# Fitting a nanobody to the loops of a TusA family protein

How does a binder grip a surface made mostly of loops? The site considered here, on a sulfurtransferase TusA family protein from Oceanospirillales, mixes nonpolar prolines and leucines with hydroxyl groups, charges and backbone atoms. A nanobody must cover the nonpolar patches without stripping polar groups of water and leaving them unpartnered. All structures and binding outcomes below are computed, and none is measured.

Target sequence: MNKQPLSLEGATLPFWRYCSGEQQVIEFDSTGCECPLPMMNAMAGLERIARTGETLVMINGFEPQGLYERVRGCFAWRVEALDERRVMVVFTACDGCESHDFSDRYCKGG

Starting nanobody: EVQLVESGGGLVQAGGSLRLSCVASGIALNDNAQAWYRQPPGNERDWVATIVNGDTYYADSVKGRFTVSRDNAKNTLYLQMNSLEPEDTATYYCWDPENAIWGQGTLVTVSS

Backbone model:
Amino acid sequence: MNKQPLSLEGATLPFWRYCSGEQQVIEFDSTGCECPLPMMNAMAGLERIARTGETLVMINGFEPQGLYERVRGCFAWRVEALDERRVMVVFTACDGCESHDFSDRYCKGG
Amino acid sequence: EVQLVESGGGLVQAGGSLRLSCVASGIALNDNAQAWYRQPPGNERDWVATIVNGDTYYADSVKGRFTVSRDNAKNTLYLQMNSLEPEDTATYYCWDPENAIWGQGTLVTVSS
């Protein structure tokens, strides 16, 4: 695994950047983190990929339903079980979503 | 150059306390988020605690026992660890997300 650390504005958790096939991926793991940390970091990551066209991988202890409500229409996502305790949510930006409002970074439930 | 240097680790009996320090140079801690992570022997690094904008957050396993704080005058991040358990045995790392850097770590061993 050749993941490289990524400095990302607005992030509070470690982010990593790597290639997966032809895709450039950024990734973070918010498993076990208190609200609002998963949301804060997801929105920082989503803001970046909306500009860069990279893929965001979010690893978390559960599906972040509140996040989906905030980003529906501008991002597509798919979910995979990573293991018995964690899910992996893979986001990609839709065209024209660079102007999405990322300022709502605090959630009331994950 | 930006550096984070942890200290304060050592051997302690279960139920005991330690205070870890992380001294930063090349950056000012007062405007940034910082975190403590730990790596138990043979395992991945796990999140422990974060301080951001004066707010503190903790992993469930340490909540009520550990306290993260920051002294801006000394440019130092602290982790006060009370009621230590053998499961707290790990190398503890300071993390600065703005510069994407880790310290070198300080070993904490909690004996039963």
């Amino acid at each position: 695994m050749n993941k490289q650390p990524l400095s990302l504005e607005g992030a509070t958790l470690p982010f990593w950047r790597y290639c997966s096939g032809e895709q450039q991926v950024i990734e973070f793991d918010s498993t076990g983190c208190e609200c609002p940390l998963p949301m804060m970091n997801a929105m920082a990551g989503l803001e970046r990929i909306a500009r860069t066209g990279e893929t965001l991988v979010m690893i978390n202890g559960f599906e972040p339903q509140g996040l989906y409500e905030r980003v529906r229409g501008c991002f597509a996502w798919r979910v995979e079980a990573l293991d018995e305790r964690r899910v992996m949510v893979v986001f990609t930006a839709c065209d024209g979503c660079e102007s999405h409002d990322f300022s709502d970074r605090y959630c009331k439930g994950g | 150059e930006v550096q984070l240097v942890e200290s304060g680790g050592g051997l302690v009996q279960a139920g005991g306390s330690l205070r870890l320090s992380c001294v930063a140079s090349g950056i000012a801690l007062n405007d940034n988020a910082q975190a403590w992570y730990r790596q138990p022997p043979g395992n991945e690094r796990d999140w422990v605690a974060t301080i951001v904008n004066g707010d503190t957050y903790y992993a469930d396993s340490v909540k009520g026992r550990f306290t993260v704080s920051r002294d801006n005058a000394k440019n130092t991040l602290y982790l006060q660890m009370n009621s230590l358990e053998p499961e707290d045995t790990a190398t503890y790392y300071c993390w600065d997300p703005e510069n994407a850097i880790w310290g070198q770590g300080t070993l904490v061993t909690v004996s039963s």

Numbering runs sequentially along each chain rather than following an antibody scheme. Target residues are labelled as such, and all others belong to the binder. Each variant is built from and compared with the current lead, initially the starting nanobody.

## The CDR2 and CDR3 contacts

Carrying Val52Thr and Tyr57His, the binder is predicted to attach less firmly. In CDR2, Tyr57 lies against target Glu34, Pro36 and Leu37, while Val52 has no consistent contact. The variant has no reliable modelled orientation. Histidine's smaller, more polar ring may cover proline and leucine poorly, although either mutation could be responsible.

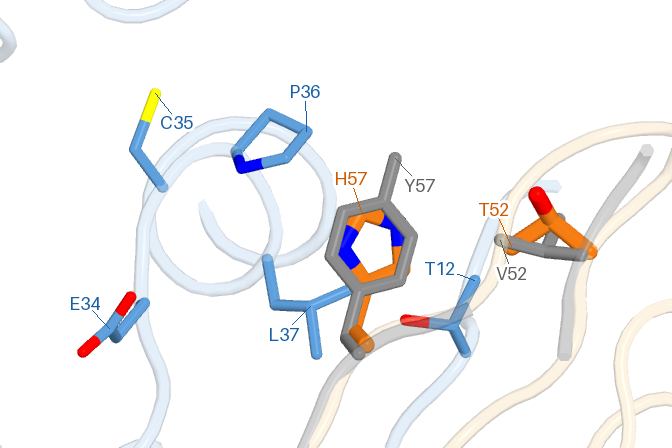
Tyr57His and Val52Thr near target Thr12, Glu34, Pro36 and Leu37, with old side chains gray, new ones orange and target residues blue. The close-ups each come from a single predicted structure, whose polar contacts are dashed; the discussion ignores those that don't recur across predictions.

Where Ala59Phe and Glu98Ile are made, predicted affinity falls steeply. Ala59 in CDR2 only grazes target Gly32, and Glu98 in CDR3 forms a backbone hydrogen bond to target Ser7. The variant cannot be placed with confidence. A bulky ring could crowd the first site, or a β-branched residue could strain the second.

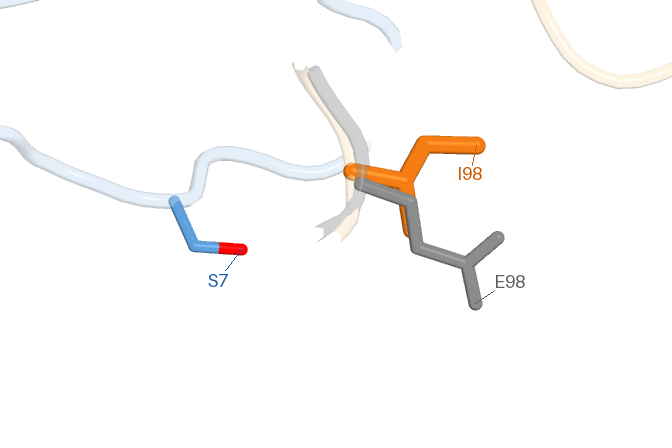
Glu98Ile beside target Ser7, laid onto the earlier design's pose.

Carrying Tyr57Leu, Pro97Leu and Glu98Pro, the binder is expected to bind far worse than the current lead, and its position becomes uncertain. Pro97 normally rests on target Thr12. Shifting a proline along CDR3 changes the conformations open to the loop, which may disturb both that contact and the bond to target Ser7. The simultaneous loss of the Tyr57 ring prevents a firm assignment.

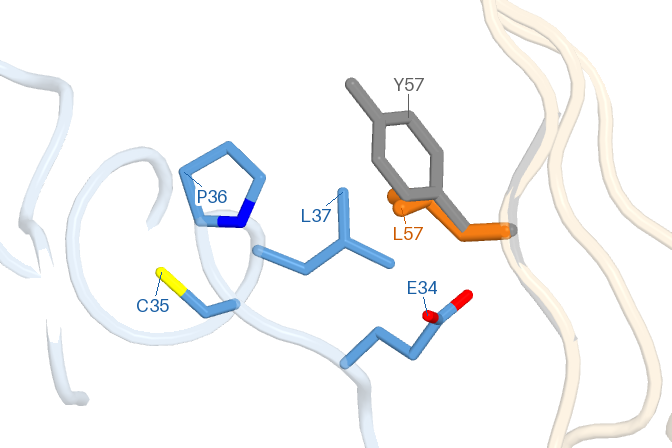
Tyr57Leu near target Glu34, Pro36 and Leu37, laid onto the earlier design's pose.

With Ala33Asp, Ala59Val and Pro97Leu, the binder is predicted to hold much less firmly. Ala33 in CDR1 shares target Thr12 with Pro97, so two residues touching the same threonine grow at once, and one gains a charge. No dependable complex emerges. Crowding or the cost of burying aspartate is plausible, but Val59 may also contribute.

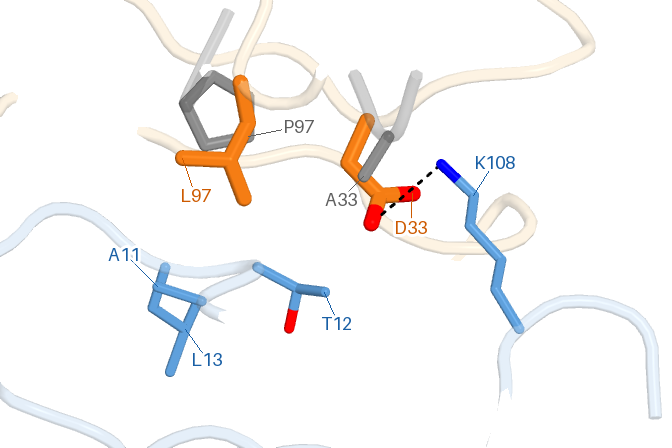
Pro97Leu and Ala33Asp near target Ala11, Thr12, Leu13 and Lys108.

Where Thr50Asp, Tyr57Arg and Ala59Ser are combined, computed affinity drops sharply and the binding geometry is unresolved. Thr50 in CDR2 brushes target Leu37, which Tyr57 also covers. Two charges beside a leucine are probably a poor exchange for neutral side chains, even with target Glu34 nearby as a possible partner for arginine.

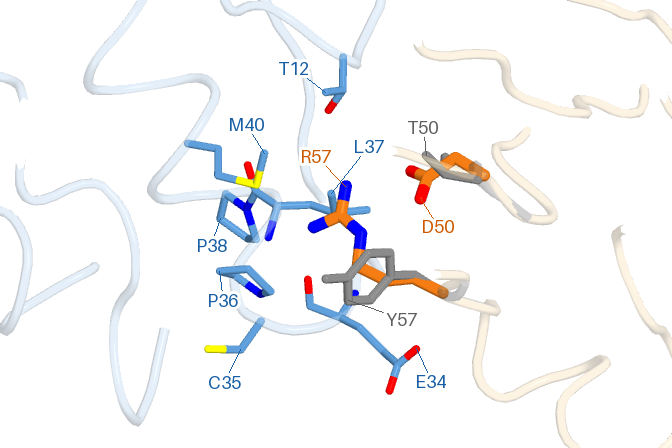
Tyr57Arg and Thr50Asp near target Glu34, Pro36, Leu37 and Met40, laid onto the earlier design's pose.

Carrying Thr50Val and Tyr57Val, the binder is predicted to bind worse than the current lead, again without a trustworthy placement. Both new residues are nonpolar, which should suit target Leu37. Valine, however, may be too short to span the surface that Tyr57 covers, and the lost Thr50 hydroxyl could matter too.

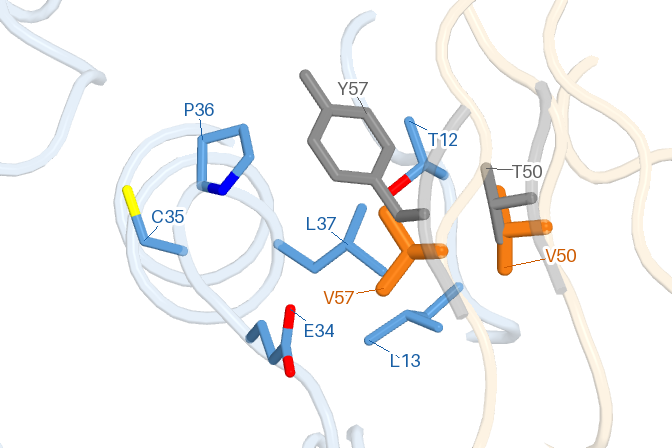
Tyr57Val and Thr50Val near target Thr12, Glu34, Pro36 and Leu37.

With Tyr57Arg and Ala100Leu, the binder is expected to attach far less firmly. Ala100 in CDR3 sits against target Ser7, where leucine may not fit, and arginine again replaces the ring over target Pro36 and Leu37. The variant's orientation is too uncertain to show which contact suffers.

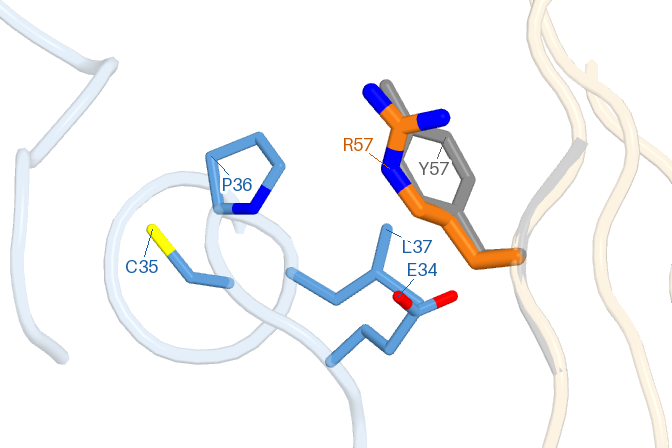
Tyr57Arg near target Glu34, Pro36 and Leu37, laid onto the earlier design's pose.

## The edge at target Ser7

Where Glu98Trp and Ala100Met are made, predicted affinity declines. Both original residues meet target Ser7, one through a backbone hydrogen bond and the other through close packing. The variant finds no well-defined position, perhaps because this small polar residue offers little to two large hydrophobic side chains.

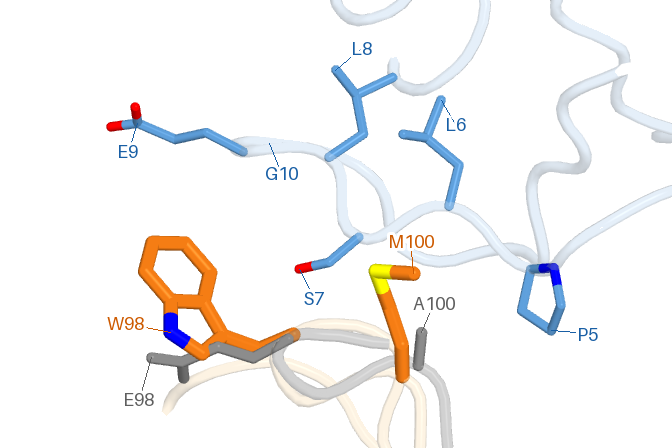
Glu98Trp and Ala100Met along target Pro5 to Gly10, laid onto the earlier design's pose.

Carrying Tyr57Phe, Tyr58Lys and Ala100Thr, the binder is predicted to bind much like the current lead, which stays in place. Phe57 keeps tyrosine's contacts, suggesting that the hydroxyl is dispensable. In CDR2, Lys58 retains the backbone hydrogen bond that Tyr58 makes to target Glu34. Thr100 reaches target Pro5 as well as Ser7, with no net benefit for the combination.

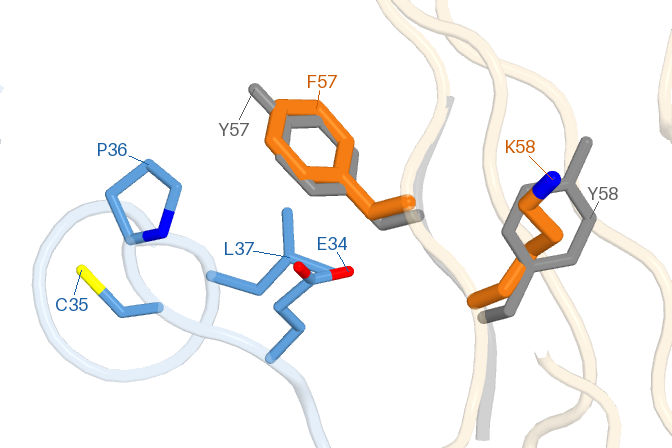
Tyr57Phe and Tyr58Lys near target Glu34, Cys35, Pro36 and Leu37.

## Target Thr12 and the flanking contacts

With Ala33Gly, the binder is predicted to attach more firmly, and this variant becomes the current lead. Removing the methyl group leaves only a faint contact with target Thr12, but Trp95 in CDR3 gains a hydrogen bond to that residue's backbone. The extra room or flexibility probably lets the surfaces settle together differently. A smaller side chain can thus help by way of a neighbor.

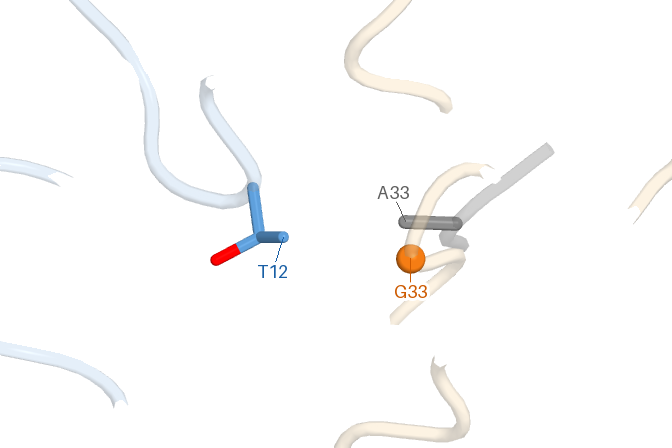
Ala33Gly beside target Thr12.

Where Asn99Leu and Ala100Gly are made, computed affinity plunges. Asn99's light touch and Ala100's packing on target Ser7 both disappear, as does the Trp95 hydrogen bond to target Thr12. The disturbance appears to spread along CDR3. Here the missing methyl may have been a support, though Leu99 could also unsettle the loop.

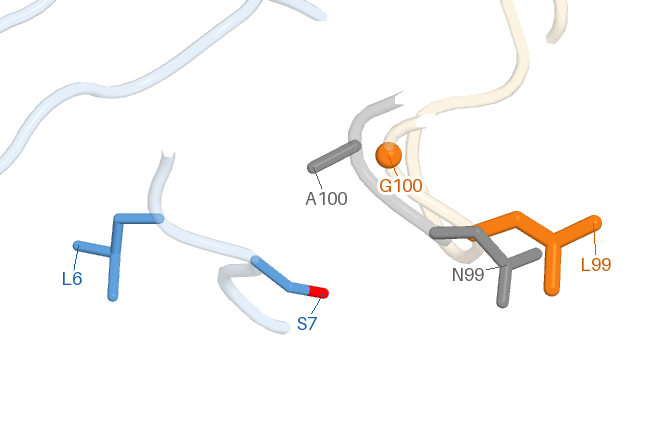
Ala100Gly and Asn99Leu near target Leu6 and Ser7.

Carrying Tyr57Ile, the binder is expected to bind about as well as the current lead, which is retained. Isoleucine still covers target Pro36 and Leu37 but no longer packs against target Glu34. The Tyr58 backbone hydrogen bond to that glutamate is lost, and the like-charged Asp60 now lies near it. The nonpolar contacts therefore seem to be the main job of position 57, and they need not come from a ring.

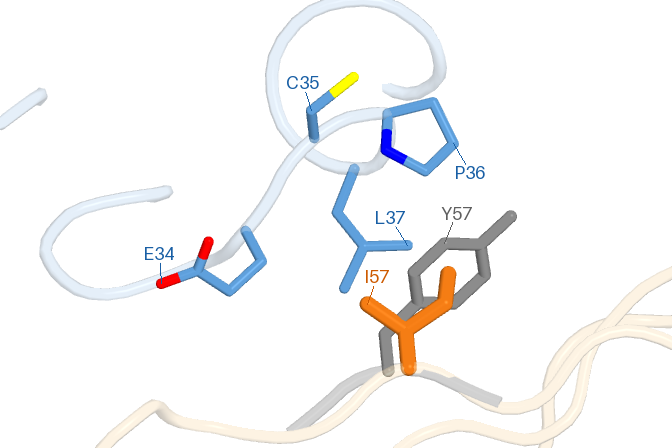
Tyr57Ile near target Glu34, Pro36 and Leu37.

With Gly33Ala and Ala100Glu, the binder is predicted to attach much less firmly and cannot be placed reliably. Restoring Ala33 undoes the earlier gain at target Thr12. Yet the starting nanobody has a defined interface with that alanine, which implicates Glu100 as well. A long, charged side chain probably suits the close contact with target Ser7 poorly.

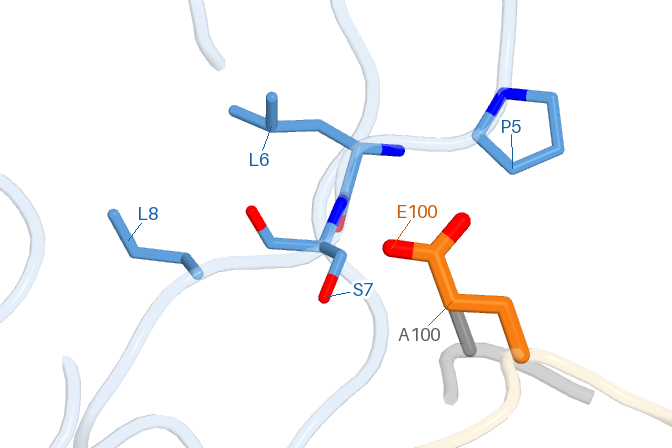
Ala100Glu beside target Pro5, Leu6, Ser7 and Leu8.

Where Val52Phe, Pro97Ser and Glu98Lys are combined, predicted affinity climbs, and all three mutations pass into the new lead. Phe52 packs against target Thr12 and Met40, which valine only skims in the preceding lead. Ser97 trades proline's packing for light contacts with target Ser7, Ala11 and Thr12. Lys98 keeps the backbone hydrogen bond to target Ser7 despite the charge reversal. Trp95 now packs against target Thr12 in place of its hydrogen bond, so that bond is evidently not essential. This variant alone cannot apportion the gain.

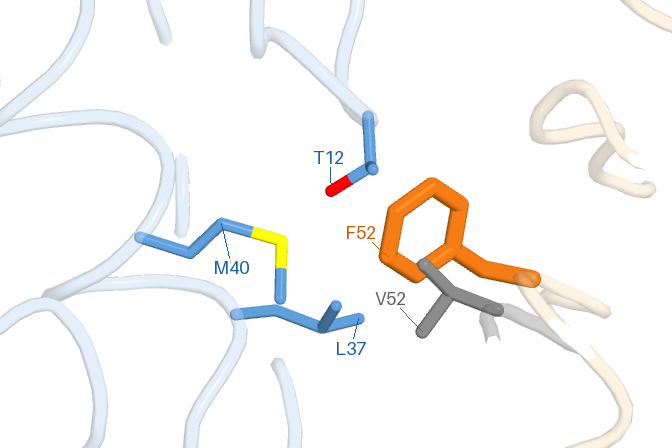
Val52Phe near target Thr12, Leu37 and Met40.

## The CDR2 face and the CDR3 tip

Carrying Tyr57Ser, the binder is predicted to bind far worse than the current lead, with no credible orientation. This single mutation isolates position 57. Serine is short and polar, and presumably leaves target Pro36 and Leu37 uncovered. Together with the tolerated isoleucine, it points to a need for nonpolar bulk.

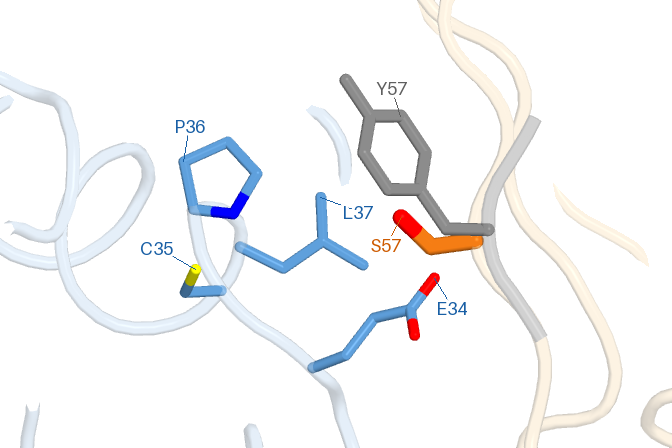
Tyr57Ser near target Glu34, Pro36 and Leu37.

With Phe52Val, the binder is expected to attach with about equal firmness, and the lead keeps Phe52. Valine still packs against target Thr12 but gives up target Met40, while Ser97 gains a hydrogen bond to the backbone of target Ala11. That bond may compensate. The reversal also suggests that the earlier gain does not depend on the phenyl ring and owes more to position 97, position 98 or both.

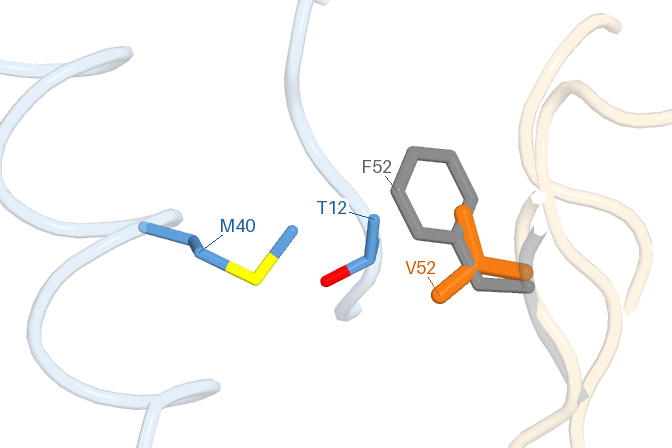
Phe52Val near target Thr12 and Met40.

Where Ser97Ala and Asn99Ser are made, computed affinity rises, and both mutations are carried forward in a new lead. Ala97 grazes target Ser7, Ala11 and Thr12 just as serine does, and neither residue at position 99 has a lasting target contact. The contacts do not explain the improvement. An effect on the shape of CDR3 is possible, but neither mutation can be credited alone.

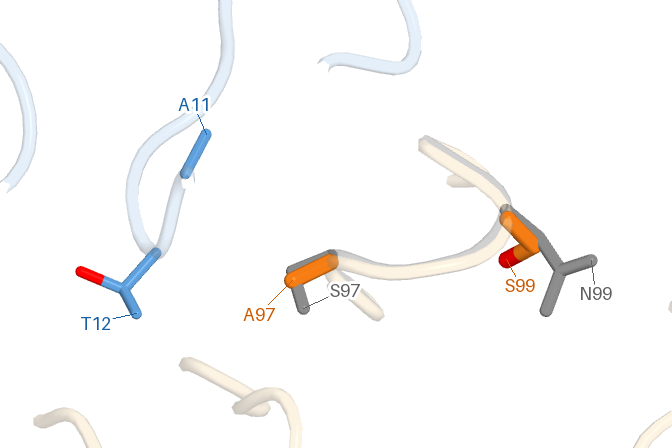
Ser97Ala and Asn99Ser near target Ala11 and Thr12.

Carrying Ala59His, the binder is predicted to bind like the current lead, so Ala59 stays. Histidine turns a glancing contact with target Gly32 into real packing, but glycine offers little surface and the contact brings no clear benefit. Since a ring fits here, size alone is an unlikely explanation for the earlier variant containing Phe59.

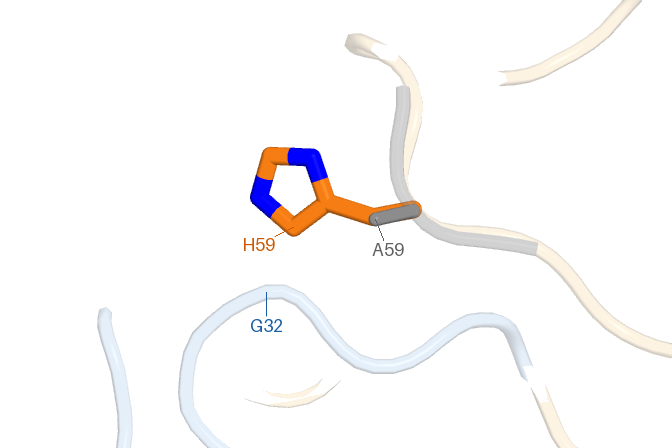
Ala59His beside target Gly32.

With Tyr57Leu and Lys98Leu, the binder is predicted to attach less firmly, and the lead is unchanged. Leu57 still packs against target Glu34, Pro36 and Leu37, and Leu98 preserves the backbone hydrogen bond to target Ser7. The contacts reveal no cause. Leucine may fit less snugly than a ring at position 57, or be less suitable than lysine at the polar edge.

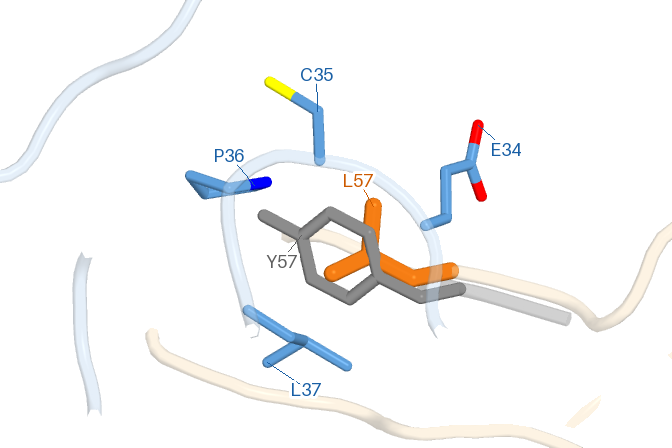
Tyr57Leu near target Glu34, Cys35, Pro36 and Leu37.

## The assembled interface

The best design overall differs from the start by Ala33Gly, Val52Phe, Pro97Ala, Glu98Lys and Asn99Ser. It is predicted to bind far better than the starting nanobody, with a confidently modelled interface.

Final nanobody: EVQLVESGGGLVQAGGSLRLSCVASGIALNDNGQAWYRQPPGNERDWVATIFNGDTYYADSVKGRFTVSRDNAKNTLYLQMNSLEPEDTATYYCWDAKSAIWGQGTLVTVSS

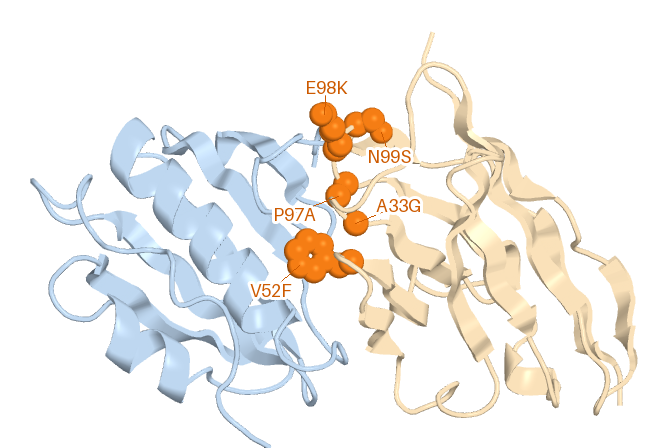
The whole final complex, with the target pale blue, the binder pale orange and side chains that differ from the start as orange spheres.

## What the target wants from a binder

Much of the modelled interface rests on residues that no variant alters. Tyr37, Trp95 and Trp102 gather around target Pro14, with Trp95 extending over target Thr12 and Leu13. Trp47 covers target Gly32, Cys33, Glu34 and Leu37. Glu44 and Lys63 form salt bridges with target Arg86 and Glu34, respectively.

In CDR2, the predictions favor a substantial nonpolar side chain at position 57, over target Pro36 and Leu37. Tyrosine, phenylalanine and isoleucine are all accommodated, while leucine remains doubtful. Thr50 helps cover target Leu37, and position 58 supplies a backbone hydrogen bond to target Glu34. Position 52 accepts phenylalanine or valine, and position 59 accepts alanine or histidine.

Near target Thr12, the predictions favor small residues: glycine at position 33 and, in combination with Ser99, alanine at 97. At target Ser7, they favor keeping the backbone hydrogen bond from position 98, lysine in the best design, and a compact alanine or threonine at 100.

The clearest thing to avoid is a small polar residue at position 57. On the weaker evidence of combined mutations, the predictions also disfavor charge at 33, 50, 57 or 100, large hydrophobic residues at positions 97 to 100, and glycine at 100.